Scientist: The target is the tRNA threonylcarbamoyladenosine biosynthesis protein TsaE, from Campylobacterales: MIEKKEIIASVNELNLVSEYLYEILDKNCIIFLNGNLASGKTTLVSHIVGSLSLDSSVTSPTFTIQHLYGDNLYHYDLYRIETSDIFSLGIIEEFDKEGWHFIEWGGDTLERFLKSVDYTVVKIDIEPHLHERKYIIEKVS

The starting minibinder is: SEEEARRRVERERARLVELQSAQGISAERIAEFLGDFEEEFGDDPSLLARIIARQGEHVAKRLRAREAAQ

Computed backbone of the complex, before any changes:
């Protein structure tokens, strides 16, 4: 059974989200960040990076859409990447590296692929909620 | 050609089923994963073949890693 958690938080309360994530995330997992433009996907990642006092990002020389924070927090923006390119390029192989892989704009096809080969996948849907945002967190595999 | 792509889909499907069965994954679960992609991408057999091939590559990599750890 897939377990779903809803957290309502303002930008000043993102610790409510991050502390829950620290409790439930495996040391190696893929995290899909879903939401419209300006929904707060990148803001959440920035908060987590700051909360863990991680070093500034290092951009991959091969993949400008990938940023590494510290030793093991990866952030990907796939907005401009076509589905066929995801499977043609070496992006999927990066997900085998130890750590947390936060993916913006990953899409349903990549999510289903990762589930089909037994990656640990968590999905975070970010929605407006009055003057705050609702974070819907679900372990989907 | 489309005919070549569909033959590739058949080869890659057969390979994936063999690899996942070697991991002890049930035929029902294997068919579920394949069916989802075939339903969505049946009109693009070249892309479908590539997706299935990448699934097989990942499964084979894990099998090799597991064998090396024994």
């Amino acid at each position: 059974m897939i377990e779903k958690k809803e957290i309502i938080a303002s930008v000043n309360e993102l610790n409510l989200v991050s502390e829950y994530l620290y409790e439930i995330l495996d040391k190696n997992c893929i995290i899909f960040l879903n939401g419209n433009l300006a929904s707060g996907k990148t803001t959440l990642v920035s908060h987590i990076v700051g909360s863990l006092s991680l070093d500034s990002s290092v951009t991959s020389p091969t993949f400008t859409i990938q940023h590494l924070y510290g030793d093991n927090l990866y952030h990907y923006d796939l907005y401009r990447i076509e589905t066929s390119d995801i499977f043609s390029l070496g992006i999927i192989e990066e997900f085998d590296k130890e750590g947390w892989h936060f993916i913006e704009w990953g899409g349903d096809t990549l999510e289903r692929f990762l589930k089909s080969v037994d990656y640990t996948v968590v999905k975070i849907d970010i929605e407006p909620h009055l003057h705050e945002r609702k974070y819907i967190i679900e372990k989907v595999s | 050609s489309e005919e070549e792509a569909r033959r590739r889909v058949e080869r890659e499907r057969a390979r994936l089923v063999e690899l996942q069965s070697a991991q002890g994954i049930s035929a029902e679960r294997i068919a579920e994963f394949l069916g989802d992609f075939e339903e969505e991408f049946g009109d693009d057999p070249s892309l479908l073949a590539r997706i299935i091939a990448r699934q097989g590559e990942h499964v084979a990599k894990r099998l090799r890693a597991r064998e090396a750890a024994q």

Colleague: All structures and outcomes here are computed predictions, not measurements, and real binding may differ.

Scientist: The first candidate changes binder glutamine 55 to methionine, in helix 3. The glutamine lies against target Phe113 and Val117 and hydrogen-bonds to Ser116. Does the binder become less sticky?

Colleague: No, it is predicted to be about equally sticky, so the starting design remains the parent. The pose shifts, and methionine rests on target Phe87 and Phe113. New nonpolar contact may offset the lost hydrogen bond.

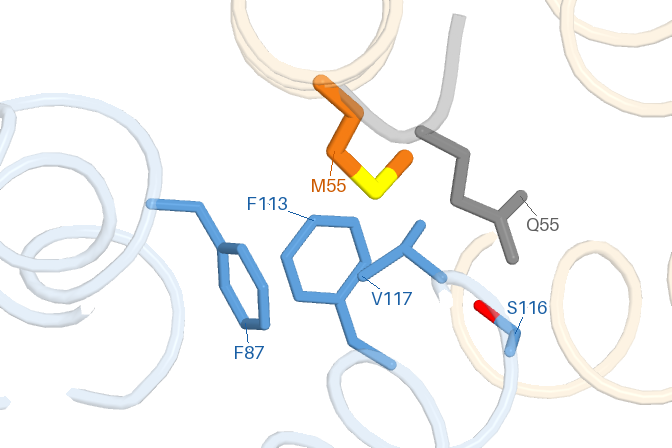
Glutamine 55 to methionine, with the old side chain gray, the new one orange, and target Phe87, Phe113, Ser116 and Val117 blue. The close-ups each come from a single predicted structure, whose polar contacts are dashed; the text counts only contacts that most of the models share.

Scientist: In binder helix 2, Phe41 touches target Thr109. Would phenylalanine 41 to aspartate make it bind any differently?

Colleague: Yes, more weakly, by prediction. No reliable bound arrangement emerges, but a small charged group is probably a poor substitute for the ring's nonpolar surface.

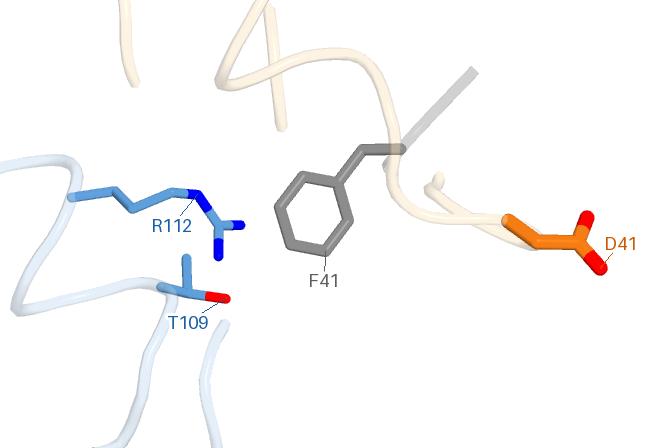
Phenylalanine 41 to aspartate, overlaid on the parent's pose beside target Thr109 and Arg112.

Scientist: Binder Phe37 contacts target Arg112 and Phe113, while binder Glu40 hydrogen-bonds to target Thr109 and forms a salt bridge with Arg112. Any penalty from phenylalanine 37 to tyrosine plus glutamate 40 to aspartate?

Colleague: Yes, a predicted penalty, and the pose is uncertain. The added hydroxyl may be awkward to bury, or the shorter acid may not reach its partners.

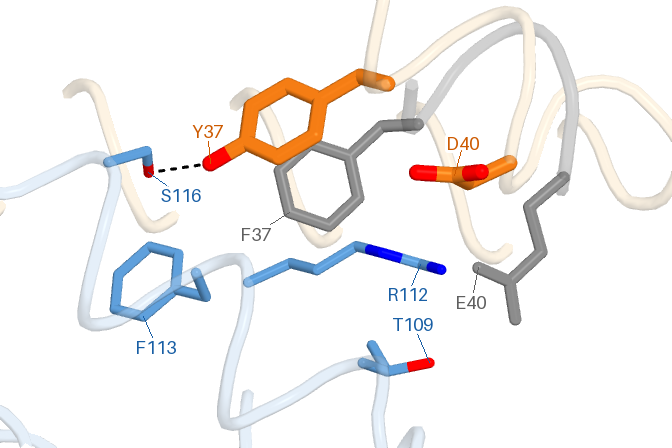
Phenylalanine 37 to tyrosine and glutamate 40 to aspartate, near target Thr109, Arg112 and Phe113.

Scientist: Binder Phe33, in helix 2, meets target Ser116, and binder Ile51, in helix 3, meets target Phe87. Can phenylalanine 33 to glutamine with isoleucine 51 to methionine out-bind the parent?

Colleague: No, it is expected to fall short. With two mutations and no dependable placement, I can't say which is responsible.

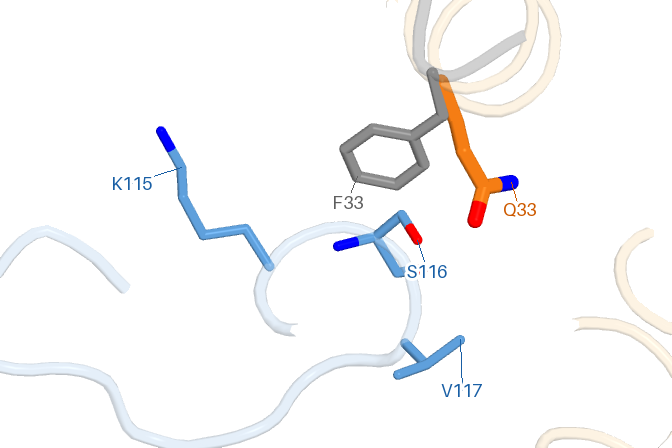
Phenylalanine 33 to glutamine, overlaid on the parent's pose near target Lys115, Ser116 and Val117.

Scientist: Next come aspartate 36 to glutamate and phenylalanine 37 to leucine, in binder helix 2. The aspartate grazes target Arg112, and the ring lies against Arg112 and Phe113. What is your best estimate for binding?

Colleague: It strengthens greatly, by this estimate, and the candidate becomes the parent. The longer Glu36 forms a salt bridge with target Arg112 and touches Thr109, despite the like-charged Asp108 nearby. Leu37 only brushes target Thr109. The pose shifts, so binder Glu40 loses its salt bridge, while binder Gln20 and Gln23 gain hydrogen bonds to target Ser116 and Asp118, respectively. The benefit may come from this reseating, and neither mutation can take sole credit.

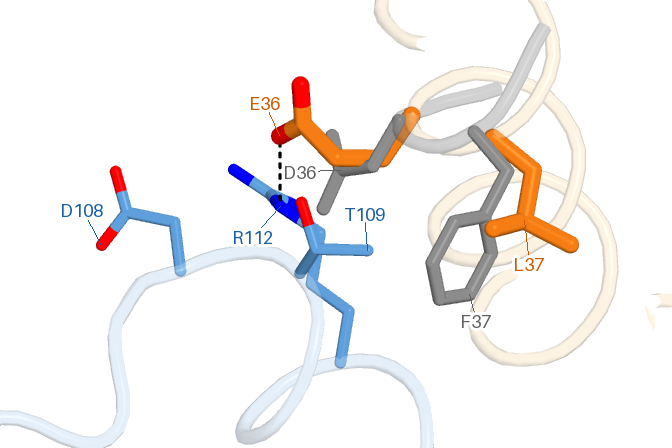
Aspartate 36 to glutamate and phenylalanine 37 to leucine, with the old binder overlaid on the new pose near target Asp108, Thr109 and Arg112.

Scientist: Now Ile25, in a binder loop, contacts target Ser116 and Val117, and binder Phe33 nestles among target Phe87, Arg112, Phe113 and Ser116. With isoleucine 25 to methionine and phenylalanine 33 to threonine, is the binder less sticky?

Colleague: Yes, far less sticky in the prediction, with no trustworthy pose. Either mutation could disturb the packing around target Ser116.

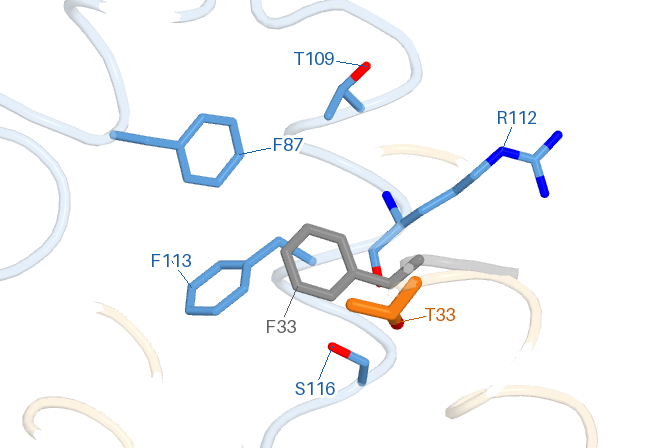
Phenylalanine 33 to threonine, overlaid on the parent's pose among target Phe87, Arg112, Phe113 and Ser116.

Scientist: Would phenylalanine 33 to threonine alone, replacing that same ring, bind any differently from the parent?

Colleague: Yes, it is predicted to bind much more weakly. Threonine touches target Phe113 and hydrogen-bonds to Ser116, but binder Gln20 and Gln23 lose hydrogen bonds. This parent's seating seems to depend on the ring's broad contact.

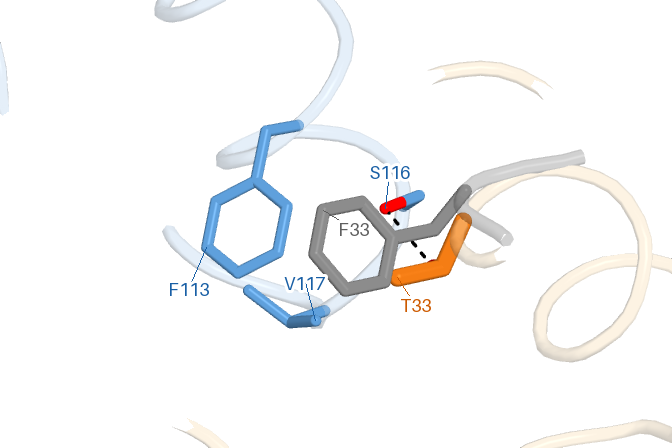
Phenylalanine 33 to threonine, with the old binder overlaid on the new pose near target Phe113, Ser116 and Val117.

Scientist: Binder Glu40 now rests on target Thr83, and binder Ile51 on target Ser84 and Phe87. Any penalty from glutamate 40 to asparagine with isoleucine 51 to histidine?

Colleague: Yes, a large computed penalty. The contacts can't be read reliably. A polar histidine may suit target Phe87 less well than isoleucine does, though the asparagine could also contribute.

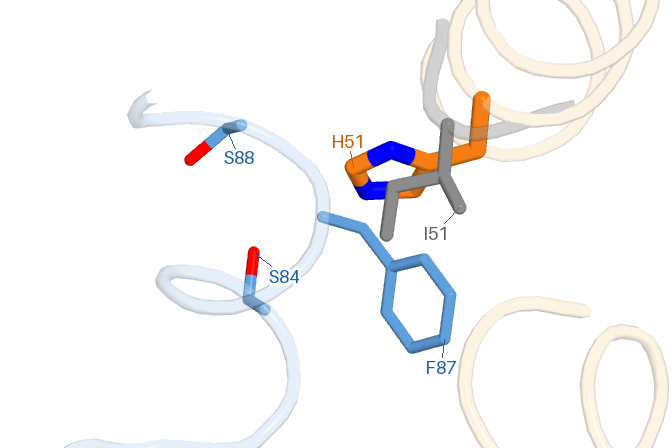
Isoleucine 51 to histidine, beside target Ser84, Phe87 and Ser88.

Scientist: Binder Phe33 sits against target Phe87 and Phe113, while Leu47, in binder helix 3, skims target Ser84 and Ser88. Can phenylalanine 33 to arginine plus leucine 47 to phenylalanine out-bind the parent?

Colleague: No, it falls far short in the prediction and finds no convincing placement. Burying a charge beside those aromatic rings may be costly, as may extra bulk at position 47.

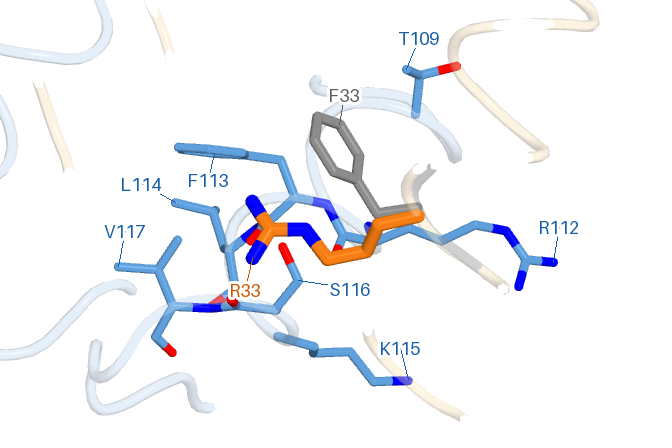
Phenylalanine 33 to arginine, overlaid on the parent's pose near target Arg112, Phe113 and Ser116.

Scientist: Binder Ile25 touches target Ser116 and Val117. Binder Gln55 now contacts target Phe87 and Phe113 and hydrogen-bonds to the Phe87 backbone. Do you estimate that isoleucine 25 to valine with glutamine 55 to methionine strengthens, weakens or preserves binding?

Colleague: It weakens it greatly, by this estimate. Both new side chains keep the same packing partners, but methionine cannot donate that hydrogen bond, and binder Gln23 and Arg29 lose contacts. These losses may add up.

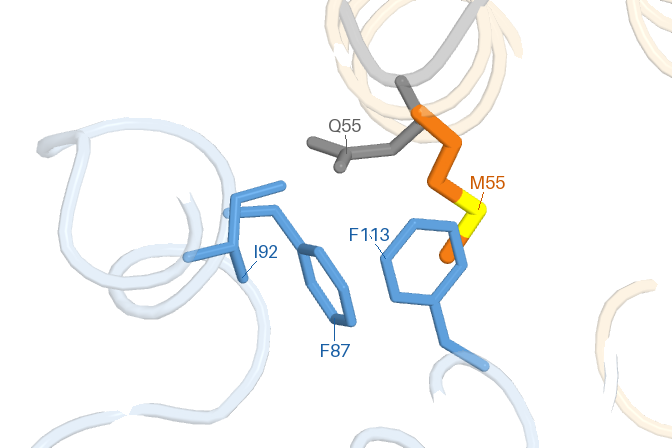
Glutamine 55 to methionine in the paired candidate, near target Phe87, Ile92 and Phe113.

Scientist: And with only glutamine 55 to methionine, at that same site by target Phe87, is the binder less sticky?

Colleague: Yes, it is modelled as less sticky, though the drop is smaller, suggesting that valine adds its own cost. Methionine again lies on target Phe87 and Phe113 without the backbone hydrogen bond. Gln55 doesn't make that bond in the starting design, which may be why the mutation is neutral there.

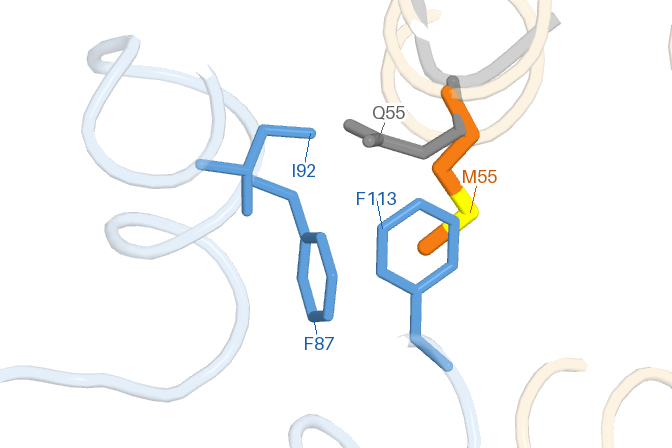
Glutamine 55 to methionine alone, near target Phe87, Ile92 and Phe113.

Scientist: Binder Phe33 adjoins target Phe87 and Phe113, and binder Phe41 now covers target Thr83 and Ser84. Would phenylalanine 33 to tryptophan with phenylalanine 41 to tyrosine bind any differently?

Colleague: Yes, far more weakly, by prediction, and the pose is unresolved. Staying aromatic is apparently not enough, perhaps because the larger ring or the added hydroxyl doesn't fit.

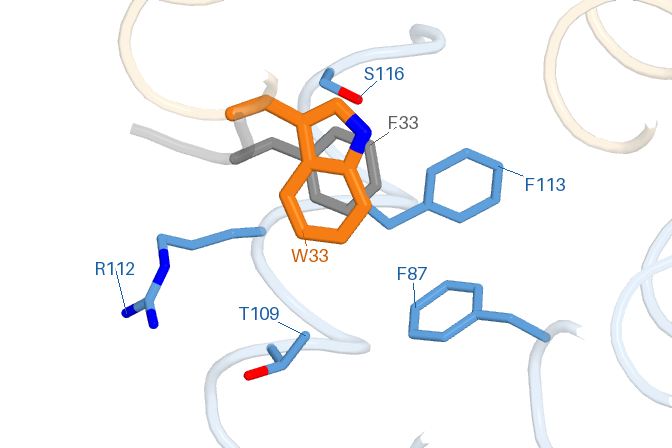
Phenylalanine 33 to tryptophan, among target Phe87, Arg112, Phe113 and Ser116.

Scientist: In binder helix 1, Gln23 hydrogen-bonds to both the backbone and side chain of target Asp118. Any penalty from glutamine 23 to glutamate?

Colleague: Yes, a heavy predicted penalty. There is no firm pose to inspect, but glutamate removes a hydrogen-bond donor and would probably repel the aspartate.

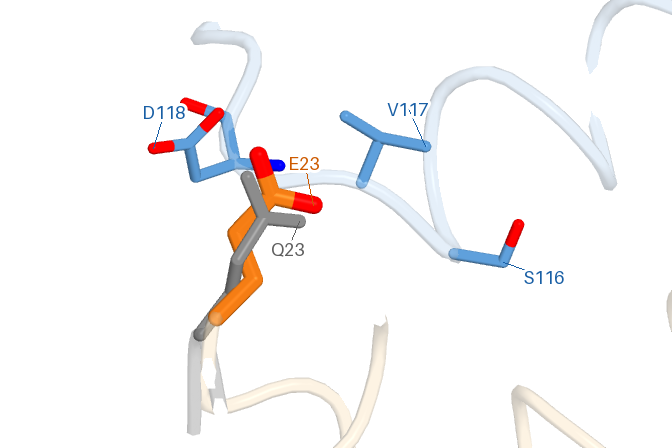
Glutamine 23 to glutamate, overlaid on the parent's pose near target Ser116, Val117 and Asp118.

Scientist: Back in the binder loop, Ile25 lies against target Ser116 and Val117. Can isoleucine 25 to methionine alone out-bind the parent?

Colleague: No, it is expected to fall far short, with its placement in doubt. This parent may need isoleucine's particular size and branching there.

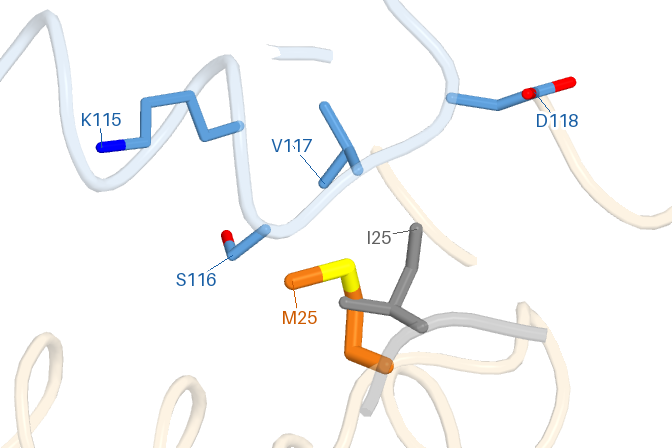
Isoleucine 25 to methionine, near target Lys115, Ser116, Val117 and Asp118.

Scientist: Now pair isoleucine 25 to methionine, at that same loop contact, with glutamate 36 to isoleucine. Binder Glu36 touches target Thr109 and forms a salt bridge with Arg112, close to Asp108. What is your best estimate?

Colleague: Binding strengthens, by this estimate, and both mutations pass into the new parent. Ile36 lies against target Arg112 and Phe113, while Met25 only grazes target Ser116, Val117 and Asp118. Binder Arg29 gains a salt bridge to target Asp118 as binder Gln20 and Gln23 lose hydrogen bonds. Since methionine alone is harmful, Ile36 appears to make the difference, perhaps by adding nonpolar contact and removing repulsion from target Asp108.

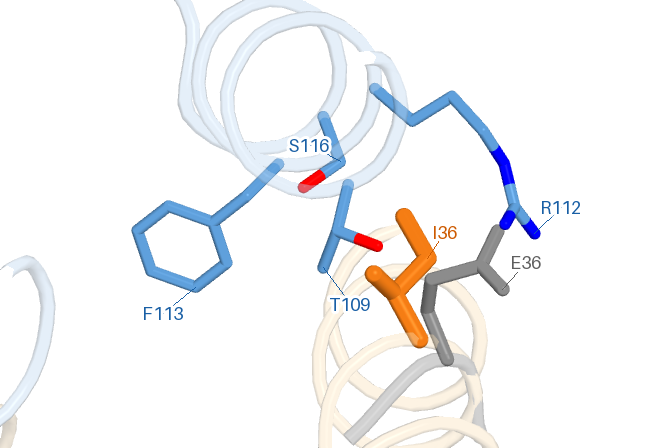
Glutamate 36 to isoleucine, with the old binder overlaid on the new pose near target Thr109, Arg112 and Phe113.

Scientist: In this parent, binder Phe33 contacts target Phe113 and Val117. With phenylalanine 33 to threonine, does the binder become less sticky?

Colleague: No, it is predicted to become stickier, and this candidate becomes the parent. Threonine keeps both contacts and hydrogen-bonds to target Ser116, although binder Gln55 loses its backbone bond to target Phe87. The Ser116 bond also forms in the earlier single threonine candidate, so it can't be the whole explanation. With binder Ile36 now on target Phe113, the ring at 33 may be dispensable.

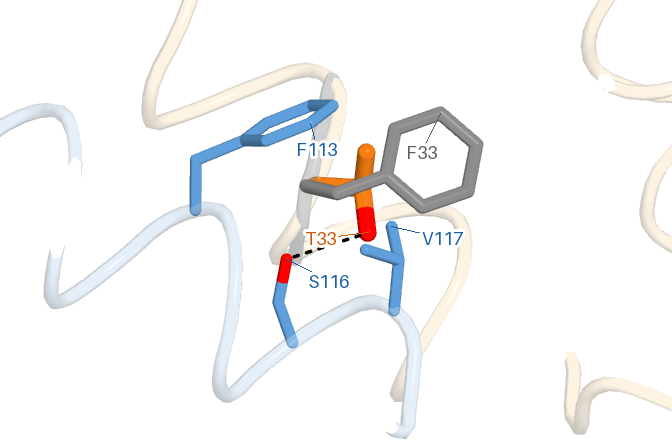
Phenylalanine 33 to threonine, beside target Phe113, Ser116 and Val117.

Scientist: In binder helix 3, Gln55 touches target Phe113, while His58 contacts target Ile92 and Glu93 and hydrogen-bonds to Asp96. Would glutamine 55 to lysine with histidine 58 to leucine bind any differently?

Colleague: Yes, much more weakly, as modelled. Lysine reaches target Phe113, Ser116 and Val117, hydrogen-bonding to the serine, and leucine moves onto Phe113. The pose shifts, and binder Arg29 loses its salt bridge. Placing a charge by nonpolar residues or giving up histidine's polar contact could each be costly.

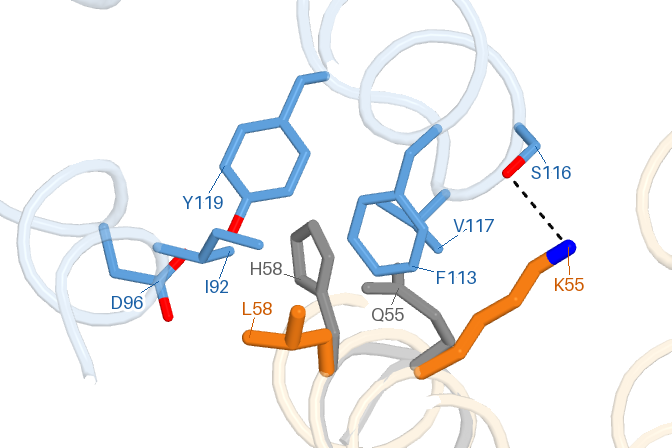
Glutamine 55 to lysine and histidine 58 to leucine, with the old binder overlaid on the new pose near target Ile92, Asp96, Phe113 and Ser116.

Scientist: Binder Thr33 touches target Phe113 and Val117 and hydrogen-bonds to Ser116, while binder Leu37 now meets target Phe87 and Phe113. Any penalty from threonine 33 to phenylalanine plus leucine 37 to phenylalanine?

Colleague: Yes, a predicted penalty. The rings keep the same packing partners, but the hydrogen bond disappears and binder Ile36 loses touch with target Phe113. Phe33 already ranks below threonine in this setting, so Phe37's share is unclear.

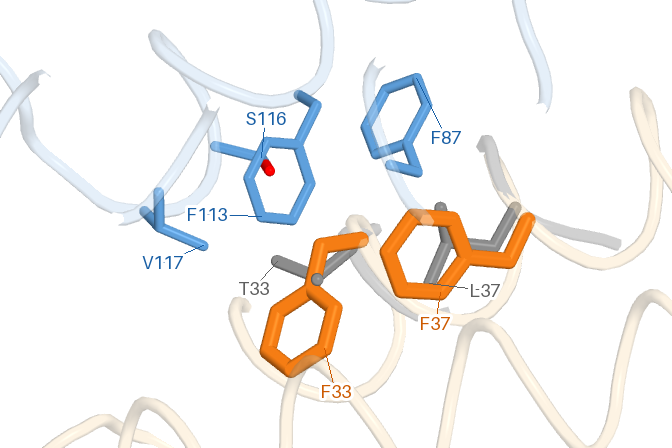
Threonine 33 to phenylalanine and leucine 37 to phenylalanine, near target Phe87, Phe113, Ser116 and Val117.

Scientist: In binder helix 2, Glu39 forms a salt bridge with target Arg112, and Phe41 covers target Thr83, Ser84 and Phe87. Can glutamate 39 to glutamine with phenylalanine 41 to aspartate out-bind the parent?

Colleague: No, it is predicted to fall short. Glutamine hydrogen-bonds to target Arg112 without the charge pairing, and aspartate makes no lasting contact. Both may matter, and Asp41 is also unfavorable on its own in the starting design.

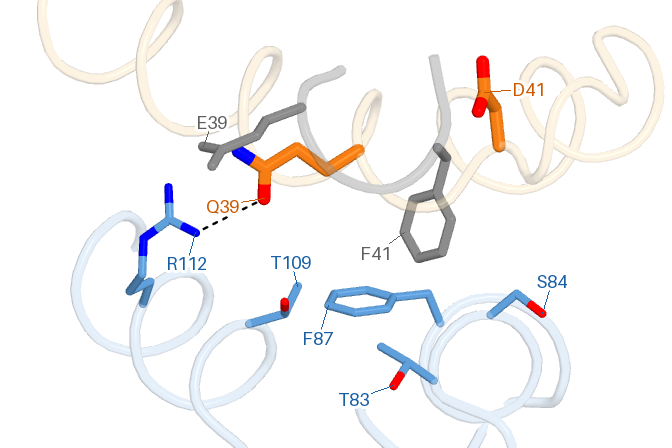
Glutamate 39 to glutamine and phenylalanine 41 to aspartate, near target Thr83, Ser84, Phe87 and Arg112.

Scientist: Which candidate is best overall?

Colleague: The one carrying isoleucine 25 to methionine, phenylalanine 33 to threonine, aspartate 36 to isoleucine and phenylalanine 37 to leucine. It is predicted to bind far better than the start, and its sequence is: SEEEARRRVERERARLVELQSAQGMSAERIAETLGILEEEFGDDPSLLARIIARQGEHVAKRLRAREAAQ

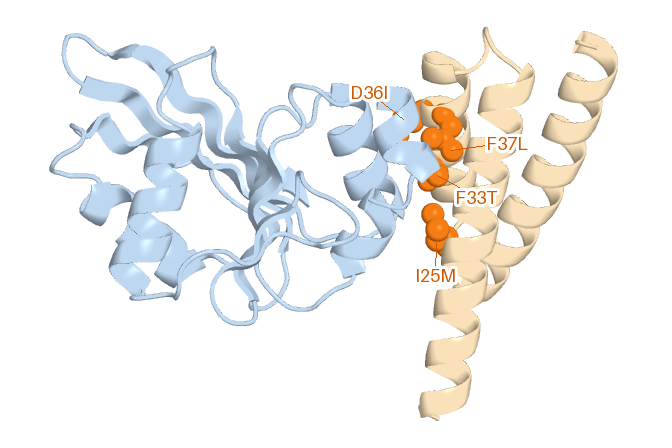
The final complex, with the target pale blue, the binder pale orange and side chains that differ from the start as orange spheres.

Scientist: So what does this target want from a binder?

Colleague: The predictions favor nonpolar cover for target Phe87 and Phe113, supplied by aliphatic binder residues at 36, 37 and 51 and a phenylalanine at 41. With that in place, they favor a small threonine at 33, hydrogen-bonded to target Ser116. Around the edge, the favored design matches charges, pairing binder Arg29, Glu39, Arg54 and Arg62 with target Asp118, Arg112, Glu93 and Asp96, respectively. It also keeps the polar Gln55 and His58.

The predictions argue against aspartate at binder position 41, an acid facing target Asp118, and lysine at 55 combined with leucine at 58. Binder positions 25 and 33 depend on their neighbors, so a side chain disfavored in one parent can belong to the best candidate once the surrounding packing changes.